# A helical minibinder for a Prevotella DUF4248 protein

The target is a DUF4248 domain-containing protein from an unclassified Prevotella, possibly one domain of a longer chain.

Target sequence: MIEERRYSKRELARLYWPETQNIKSALKNLRQDIKGCPELVEALSHTHWNINRHSYSAEQVRLIVKFLCEP

Starting binder, 87 residues: NSDEEAIEIVKEILSILWEILRILEGKEESLSPEDKIIKKELKSVRASARELLRDLRQGKAKGVSLEELRAAKETYEALYEIFKAQQ

Here is the predicted structure of the unmutated complex.
Amino acid sequence: MIEERRYSKRELARLYWPETQNIKSALKNLRQDIKGCPELVEALSHTHWNINRHSYSAEQVRLIVKFLCEP
Amino acid sequence: NSDEEAIEIVKEILSILWEILRILEGKEESLSPEDKIIKKELKSVRASARELLRDLRQGKAKGVSLEELRAAKETYEALYEIFKAQQ
């Protein structure tokens, strides 16, 4: 279960794509899932999207789970 | 439109798979050989369903049958009830 907290992009990619062993591929998959959902991209654009390039804030994680479902 | 309905059904399937896999992972050390096979298969289905969800949202999915998706959802709902009853 995803907690309401900051997650690193690596952590979240591992949670969403646990069978993808290469971390760069898992990160790519997560980015493609997000980019493939315009409503999620729009929602994230209203947050501080790029303040920390290596992690998502709790609010961003909540939005990701809303649109991509629980990992 | 039919892609929007397909997206919602796939999201429901992912939610059901999450519930089943949560139960099976809680039992990891005591899973029967048959349930270990089911767990492995469900992980593969989960990955396929995420790929389908992405393809649907990008308009890249072809030949998607709502009836097949609804049947799959019913299958996983039934499977969930079986594992839930064993808790």

The site on the target takes in helix residues Y16, N29, Q32, D33, G36, P38 and K66 to L68, along with loop residues M1, W17 to T20, C37 and C69 to P71. The binder faces it with helices 1 and 2. Every structure and binding outcome here is computed, and none has been checked by experiment.

Each round mutates the parent sequence, meaning the best design up to that point. Mutations are always in the binder.

## Helix 2 and its neighbors on helix 1

What does R54->W, on helix 2, do to the starting design?

Prediction: The variant is expected to bind far more weakly, and the parent sequence stays. Binder R54 forms a salt bridge with target D33, hydrogen-bonds to Q32 and the backbone of N29, and packs against Q32 and D33. With tryptophan, no reliable complex emerges. A rigid, neutral ring probably cannot replace a flexible cation in this polar patch.

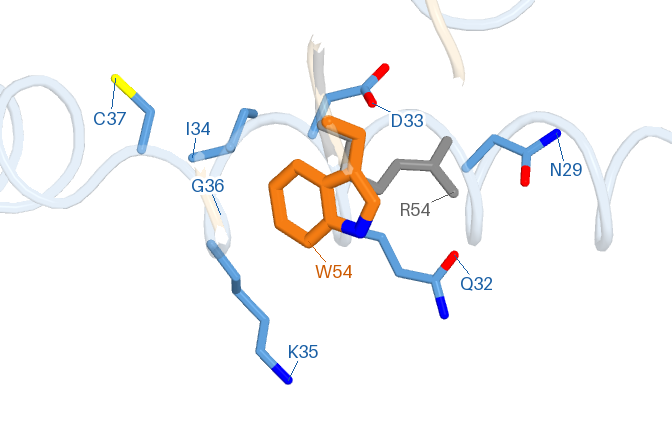
R54->W overlaid on the parent's pose near target N29, Q32 and D33, with the old side chain gray, the new one orange and target residues blue. Each close-up shows one of several predicted models, with close polar atoms joined by dashes; the text goes by what most predictions agree on, which may be fewer bonds.

How does L14->W + R50->Q fare, with mutations on helices 1 and 2?

Prediction: Affinity is expected to fall sharply, so the pair is dropped. In the parent, L14 rests on target C69, while R50 hydrogen-bonds to the backbone of target Y16 and lies against Y16, W17 and P71. The variant has no dependable pose. Tryptophan may crowd C69 and glutamine may lack arginine's reach, but their effects cannot be separated.

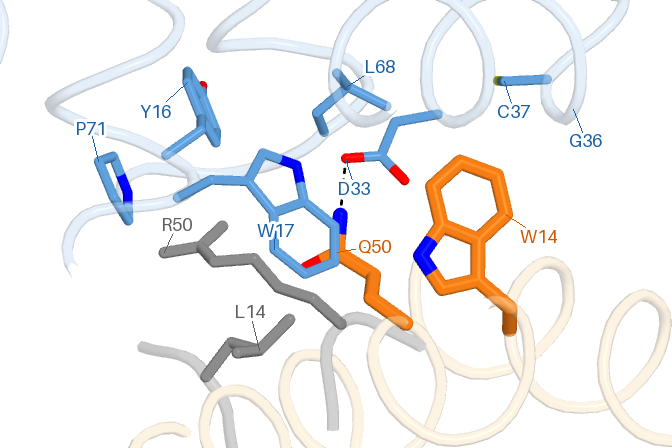
L14->W + R50->Q, with target Y16, W17, L68 and P71.

What follows from R46->F on helix 2?

Prediction: This binder is predicted to bind much more weakly and is set aside. R46 pairs with target E19 in a salt bridge, and after the swap the binder's placement becomes uncertain. Phenylalanine offers an acidic loop neither charge nor hydrogen bonds, a likely reason for the loss.

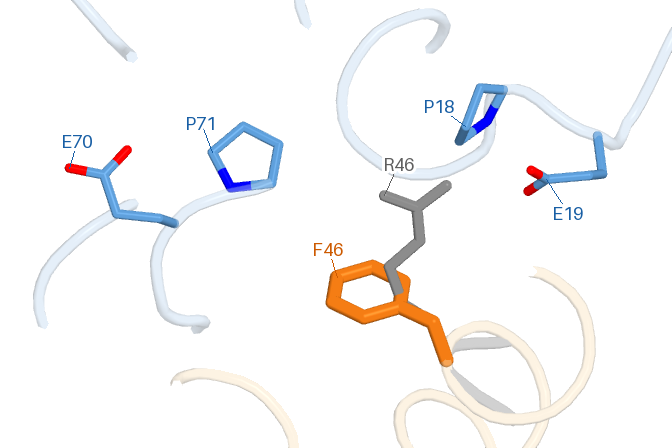
R46->F overlaid on the parent's pose, beside target P18, E19, E70 and P71.

What happens with L14->F + R54->V + R57->W?

Prediction: Together they are expected to reduce affinity greatly, leaving the parent unchanged. Besides altering the L14 contact with target C69 and removing the R54 partner of target D33, the set replaces R57, which packs against target C37 and hydrogen-bonds to the F67 backbone. No convincing complex forms. Losing R54 could be enough, given the first round, so little can be concluded about the two aromatics.

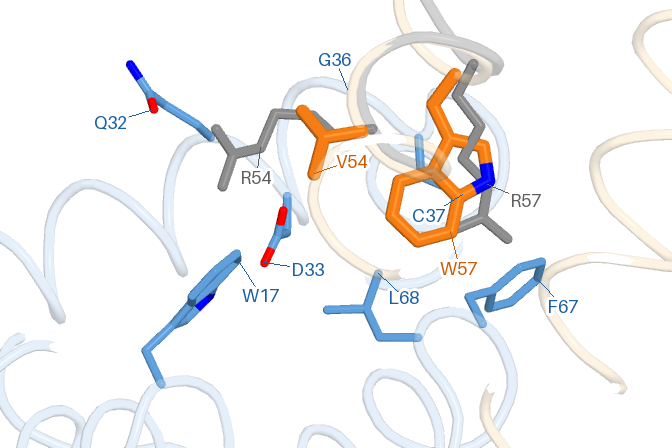
R54->V and R57->W overlaid on the parent's pose, with target Q32, D33, C37 and F67.

And K11->N + R46->I + A47->G?

Prediction: Much weaker binding is predicted, and none of these is kept. In the parent, K11 on helix 1 leans on target C69, R46 pairs with target E19, and A47 grazes target W17. The variant finds no settled position. The missing charge at 46 is again a suspect, though a shorter side chain at 11 or a helix-loosening glycine could contribute.

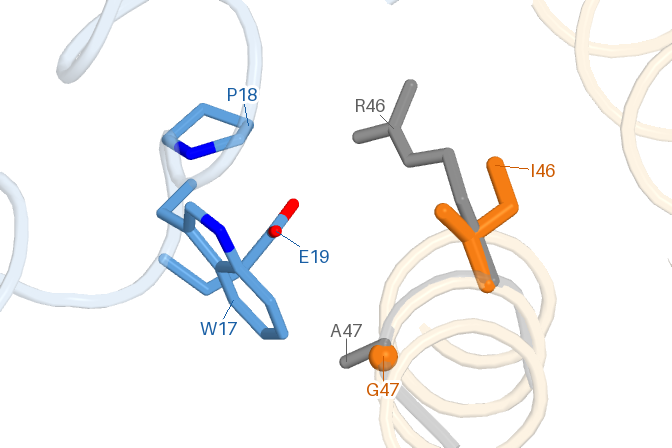
R46->I and A47->G overlaid on the parent's pose, near target W17, P18 and E19.

## The rim and the target's chain ends

Does S44->K, on helix 2, make a difference?

Prediction: It is expected to enhance affinity, and the variant becomes the parent sequence. Neither serine nor lysine keeps steady contact with the target, so the contacts do not explain the gain. Lysine generally suits a helix better than serine does, which might help indirectly.

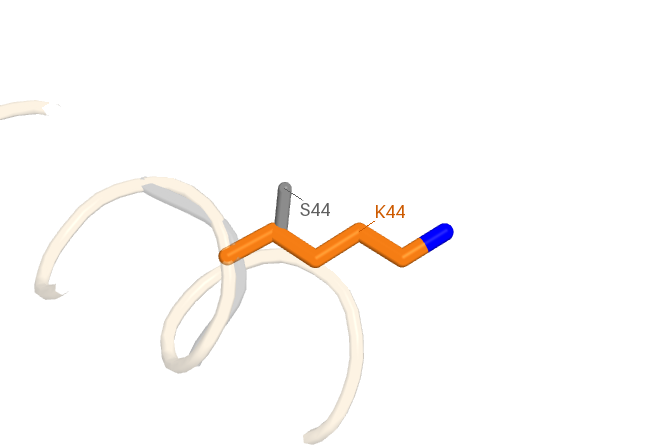
S44->K, with no target residue close enough to be drawn.

What about R22->L on helix 1?

Prediction: The mutant is predicted to bind far more weakly and is discarded. R22 only brushes target M1, yet leucine leaves the complex without a trustworthy pose. So faint a contact does not account for so large an effect. The arginine may matter for overall charge or for the binder's own structure.

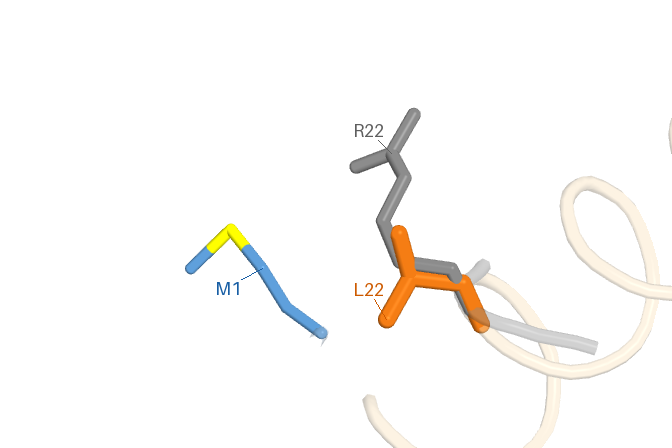
R22->L beside target M1.

How does the binder respond to W18->Y on helix 1?

Prediction: It is predicted to bind more tightly, and Y18 is carried forward. Tyrosine packs against target M1 and E70, just as tryptophan does in the parent. With the same partners before and after, the reason is unclear, although a smaller ring with a polar hydroxyl may fit better between the target's chain ends.

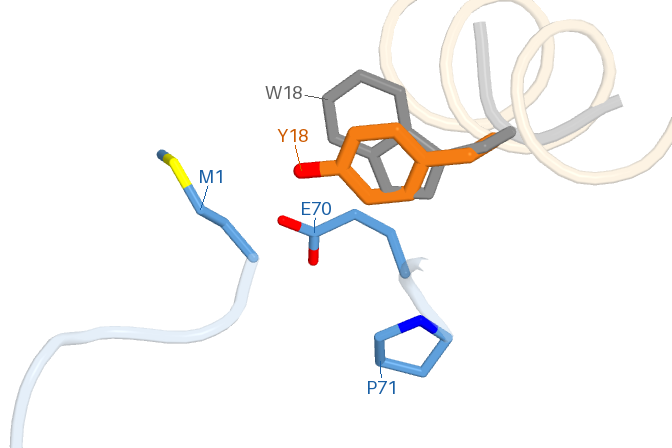
W18->Y, with target M1, E70 and P71.

## The W17 loop and the target's C-terminal tail

What comes of R46->Y + E51->F, both on helix 2?

Prediction: A steep loss of affinity is expected, and the parent stands. The pair removes the arginine that faces target E19 and the glutamate that packs against target W17, and no reliable pose remains. An aromatic next to W17 might look attractive, but any benefit would be hidden if tyrosine at 46 is as unsuitable as phenylalanine.

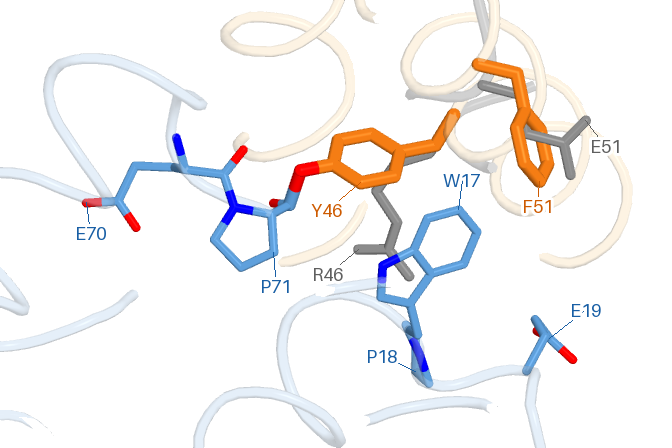
R46->Y + E51->F, with target W17, P18 and E19.

Where does I37->E + A49->S + E51->I, all on helix 2, lead?

Prediction: This variant is expected to bind much more weakly and goes no further. Of the original residues, only E51 steadily touches the target, at W17, and the mutant cannot be placed with confidence. Isoleucine may be a poor substitute there. Equally, making positions 37 and 49 more polar could disturb the binder's own packing.

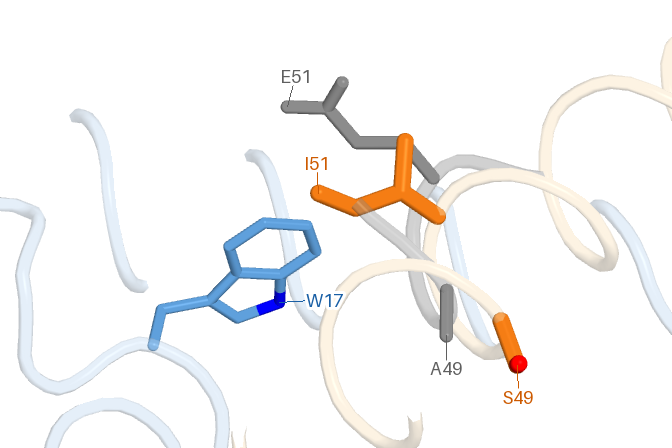
A49->S and E51->I, with target W17.

What is the effect of Y18->R on helix 1?

Prediction: Arginine is expected to reduce affinity severely, so tyrosine stays. The ring's packing against target M1 and E70 gives way to an ill-defined complex, even though arginine could in principle pair with E70. Since both tryptophan and tyrosine support a pose, this spot appears to prefer an aromatic surface to a complementary charge.

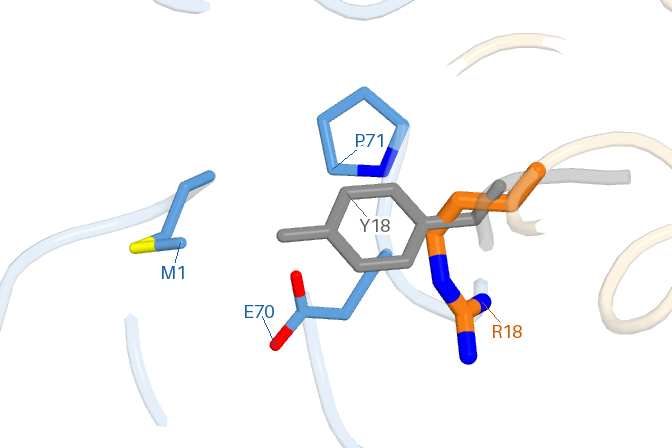
Y18->R, with target M1, E70 and P71.

How does S15->N + A47->E compare with the parent?

Prediction: Tighter binding is predicted, and both mutations join the parent sequence. On helix 1, S15 has no steady target contact, whereas N15 lightly touches C69. On helix 2, A47 only skims target W17, whereas E47 packs against W17 and E19. The longer side chain may add useful surface despite sharing the charge of E19, but neither mutation is tested alone.

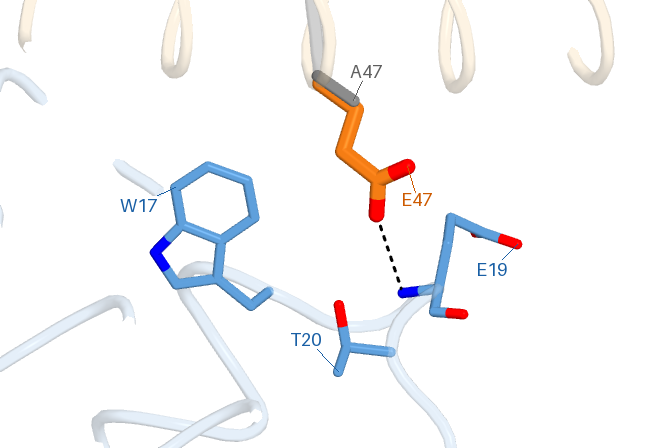
A47->E, with target W17, E19 and T20.

What if the same helix 2 position takes E47->L?

Prediction: The binder is then expected to bind far more weakly, and E47 is retained. Glutamate lies against target W17 and E19, while leucine yields no credible pose. Alanine is tolerated here, so lost charge alone is an unlikely explanation. A branched, nonpolar side chain may fit badly against this partly polar loop.

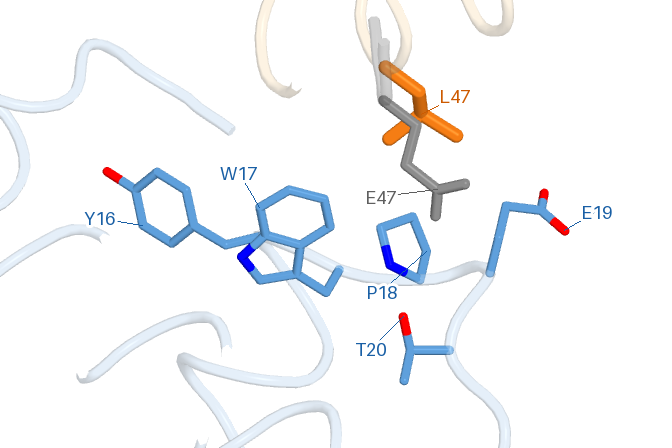
E47->L, with target W17, P18, E19 and T20.

What results from K11->W + E47->G + R50->M?

Prediction: The combination is expected to reduce affinity drastically and is not adopted. In this parent, K11 contacts target C69 and E47 contacts target W17 and E19. R50 packs against target Y16, W17 and P71 and hydrogen-bonds to the backbones of Y16, L68 and E70. The variant lacks a dependable pose. Methionine cannot donate those hydrogen bonds, a plausible cause, though the other mutations may share the blame.

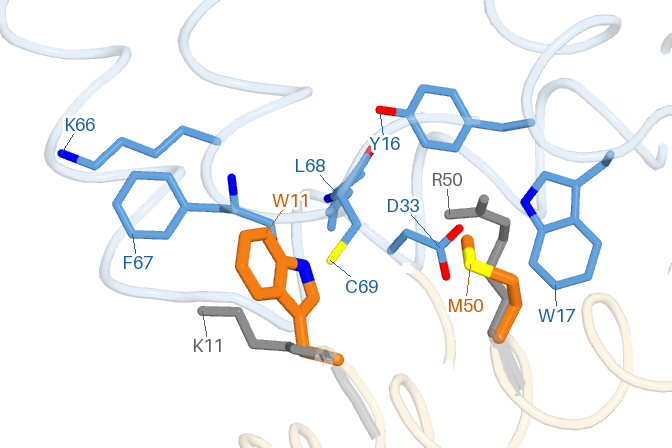
K11->W and R50->M overlaid on the parent's pose, with target Y16, W17, L68 and C69.

## Around target C37 and C69, and away from the site

How does R57->S, on helix 2, turn out?

Prediction: Serine is predicted to make binding much weaker, so the parent is kept. R57 packs against target C37 and hydrogen-bonds to the F67 backbone, whereas S57 makes only glancing contact with G36, C37 and P38. Elsewhere, binder R50 loses its hydrogen bond to target Y16 and its packing on P71, although binder Y18 picks up contact with target M1. Serine seems too small to support this end of the interface.

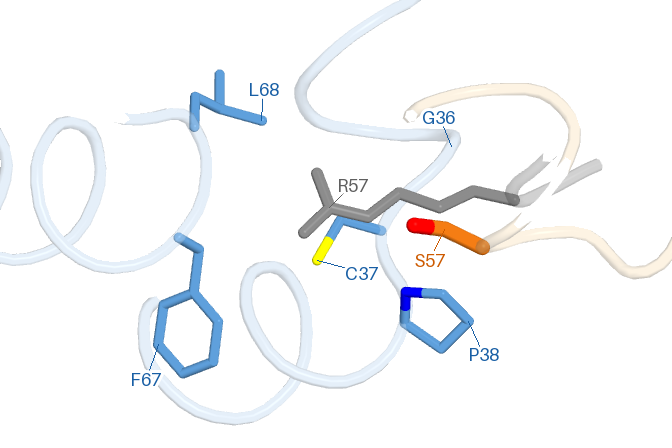
R57->S, with target G36, C37, P38 and F67.

What does E68->K do from helix 3?

Prediction: This mutation is expected to enhance affinity and is carried forward. Binder position 68 has no steady target contact with either residue, so direct contacts offer no explanation. As with S44->K, the binder becomes more positive, which could suit a site containing target E19, D33 and E70.

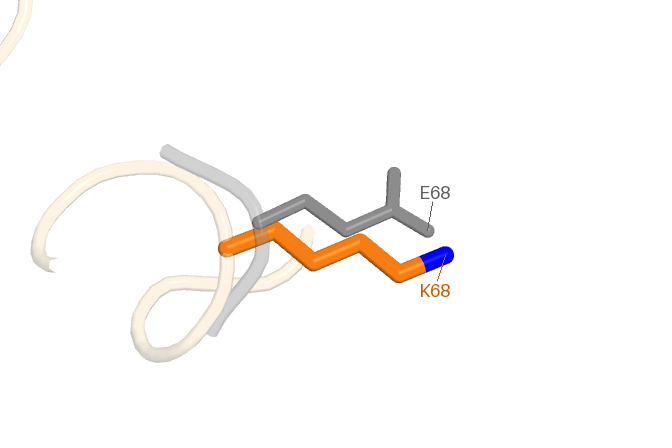
E68->K, with no target residue near enough to show.

What is the outcome of G26->P + K39->L + R57->H?

Prediction: The variant is predicted to bind more tightly and becomes the parent sequence. Binder positions 26, in a loop, and 39, on helix 2, have no steady target contact before or after. H57 still packs against target C37 but lacks the hydrogen bond to F67, and binder R54 loses its bond to the target N29 backbone. Meanwhile, binder K11 gains packing on target F67, and the K43 packing and R46 salt bridge with target E19, present at the start but since lapsed, return. Histidine may supply bulk that serine lacks, and proline may stiffen the loop, but no single mutation can be credited.

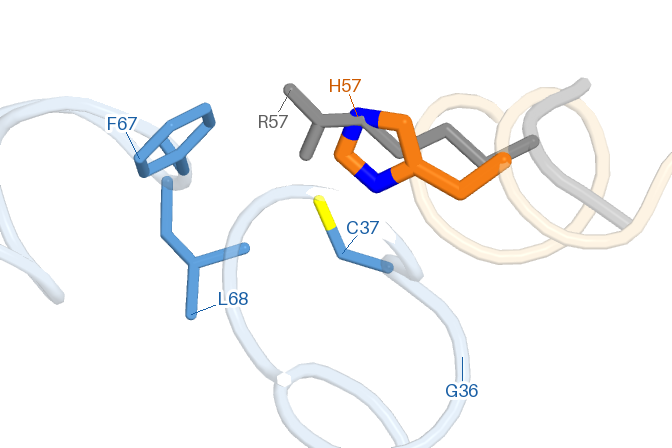
R57->H, with target G36, C37, F67 and L68.

What does L14->K on helix 1 bring?

Prediction: A large drop in affinity is expected, and leucine remains. L14 packs against target C69, and with lysine no reliable complex is found. Placing a charge at this nonpolar contact is probably costly, so extra positive charge is not welcome everywhere.

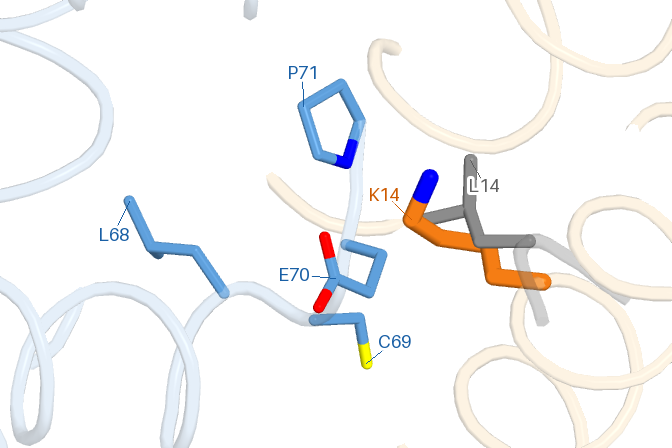
L14->K, with target L68, C69, E70 and P71.

## The whole interface

The best design overall carries S15->N + W18->Y + G26->P + K39->L + S44->K + A47->E + R57->H + E68->K. It is predicted to bind far more tightly than the starting binder, with a confidently modelled interface.

Final sequence: NSDEEAIEIVKEILNILYEILRILEPKEESLSPEDKIILKELKKVRESARELLRDLHQGKAKGVSLEKLRAAKETYEALYEIFKAQQ

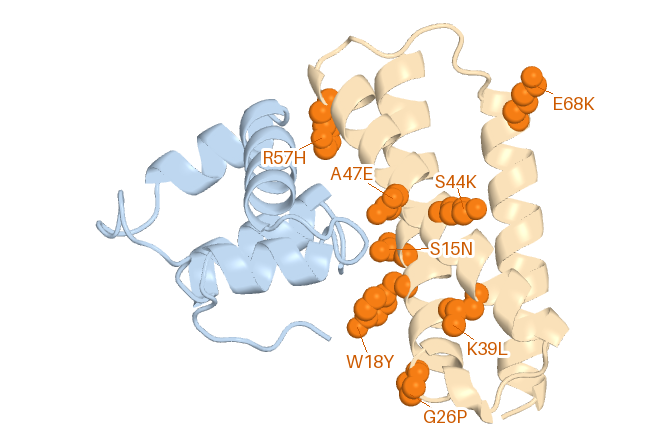
The final complex, with the target pale blue, the binder pale orange and side chains that differ from the start shown as orange spheres.

The predictions favor keeping three arginines on binder helix 2: R46 for target E19, R54 for target Q32 and D33, and R50 for the backbones of target Y16, L68 and E70 and for packing against Y16, W17 and P71. Every variant that replaces one is predicted to bind much more weakly, though only R46 and R54 are changed alone.

Around this core, the modelled interface favors glutamate at binder 47 beside target E19, and a residue large enough to pack on target C37 at 57, such as histidine or arginine. Binder K43, E51 and Q58 add packing on target E19, W17 and G36, respectively. On helix 1, it favors leucine at 14 against target C69, an aromatic at 18, preferably tyrosine, against target E70, and retaining K11 beside target F67 and C69. Away from direct contact, lysines at binder 44 and 68 are each expected to help.

The predictions argue against aromatic replacements for R46 or R54, leucine at 22 or 47, serine at 57, lysine at 14 and arginine at 18. Overall, they favor long polar side chains facing the target's acids and backbone, with hydrophobic packing concentrated near its C-terminal tail.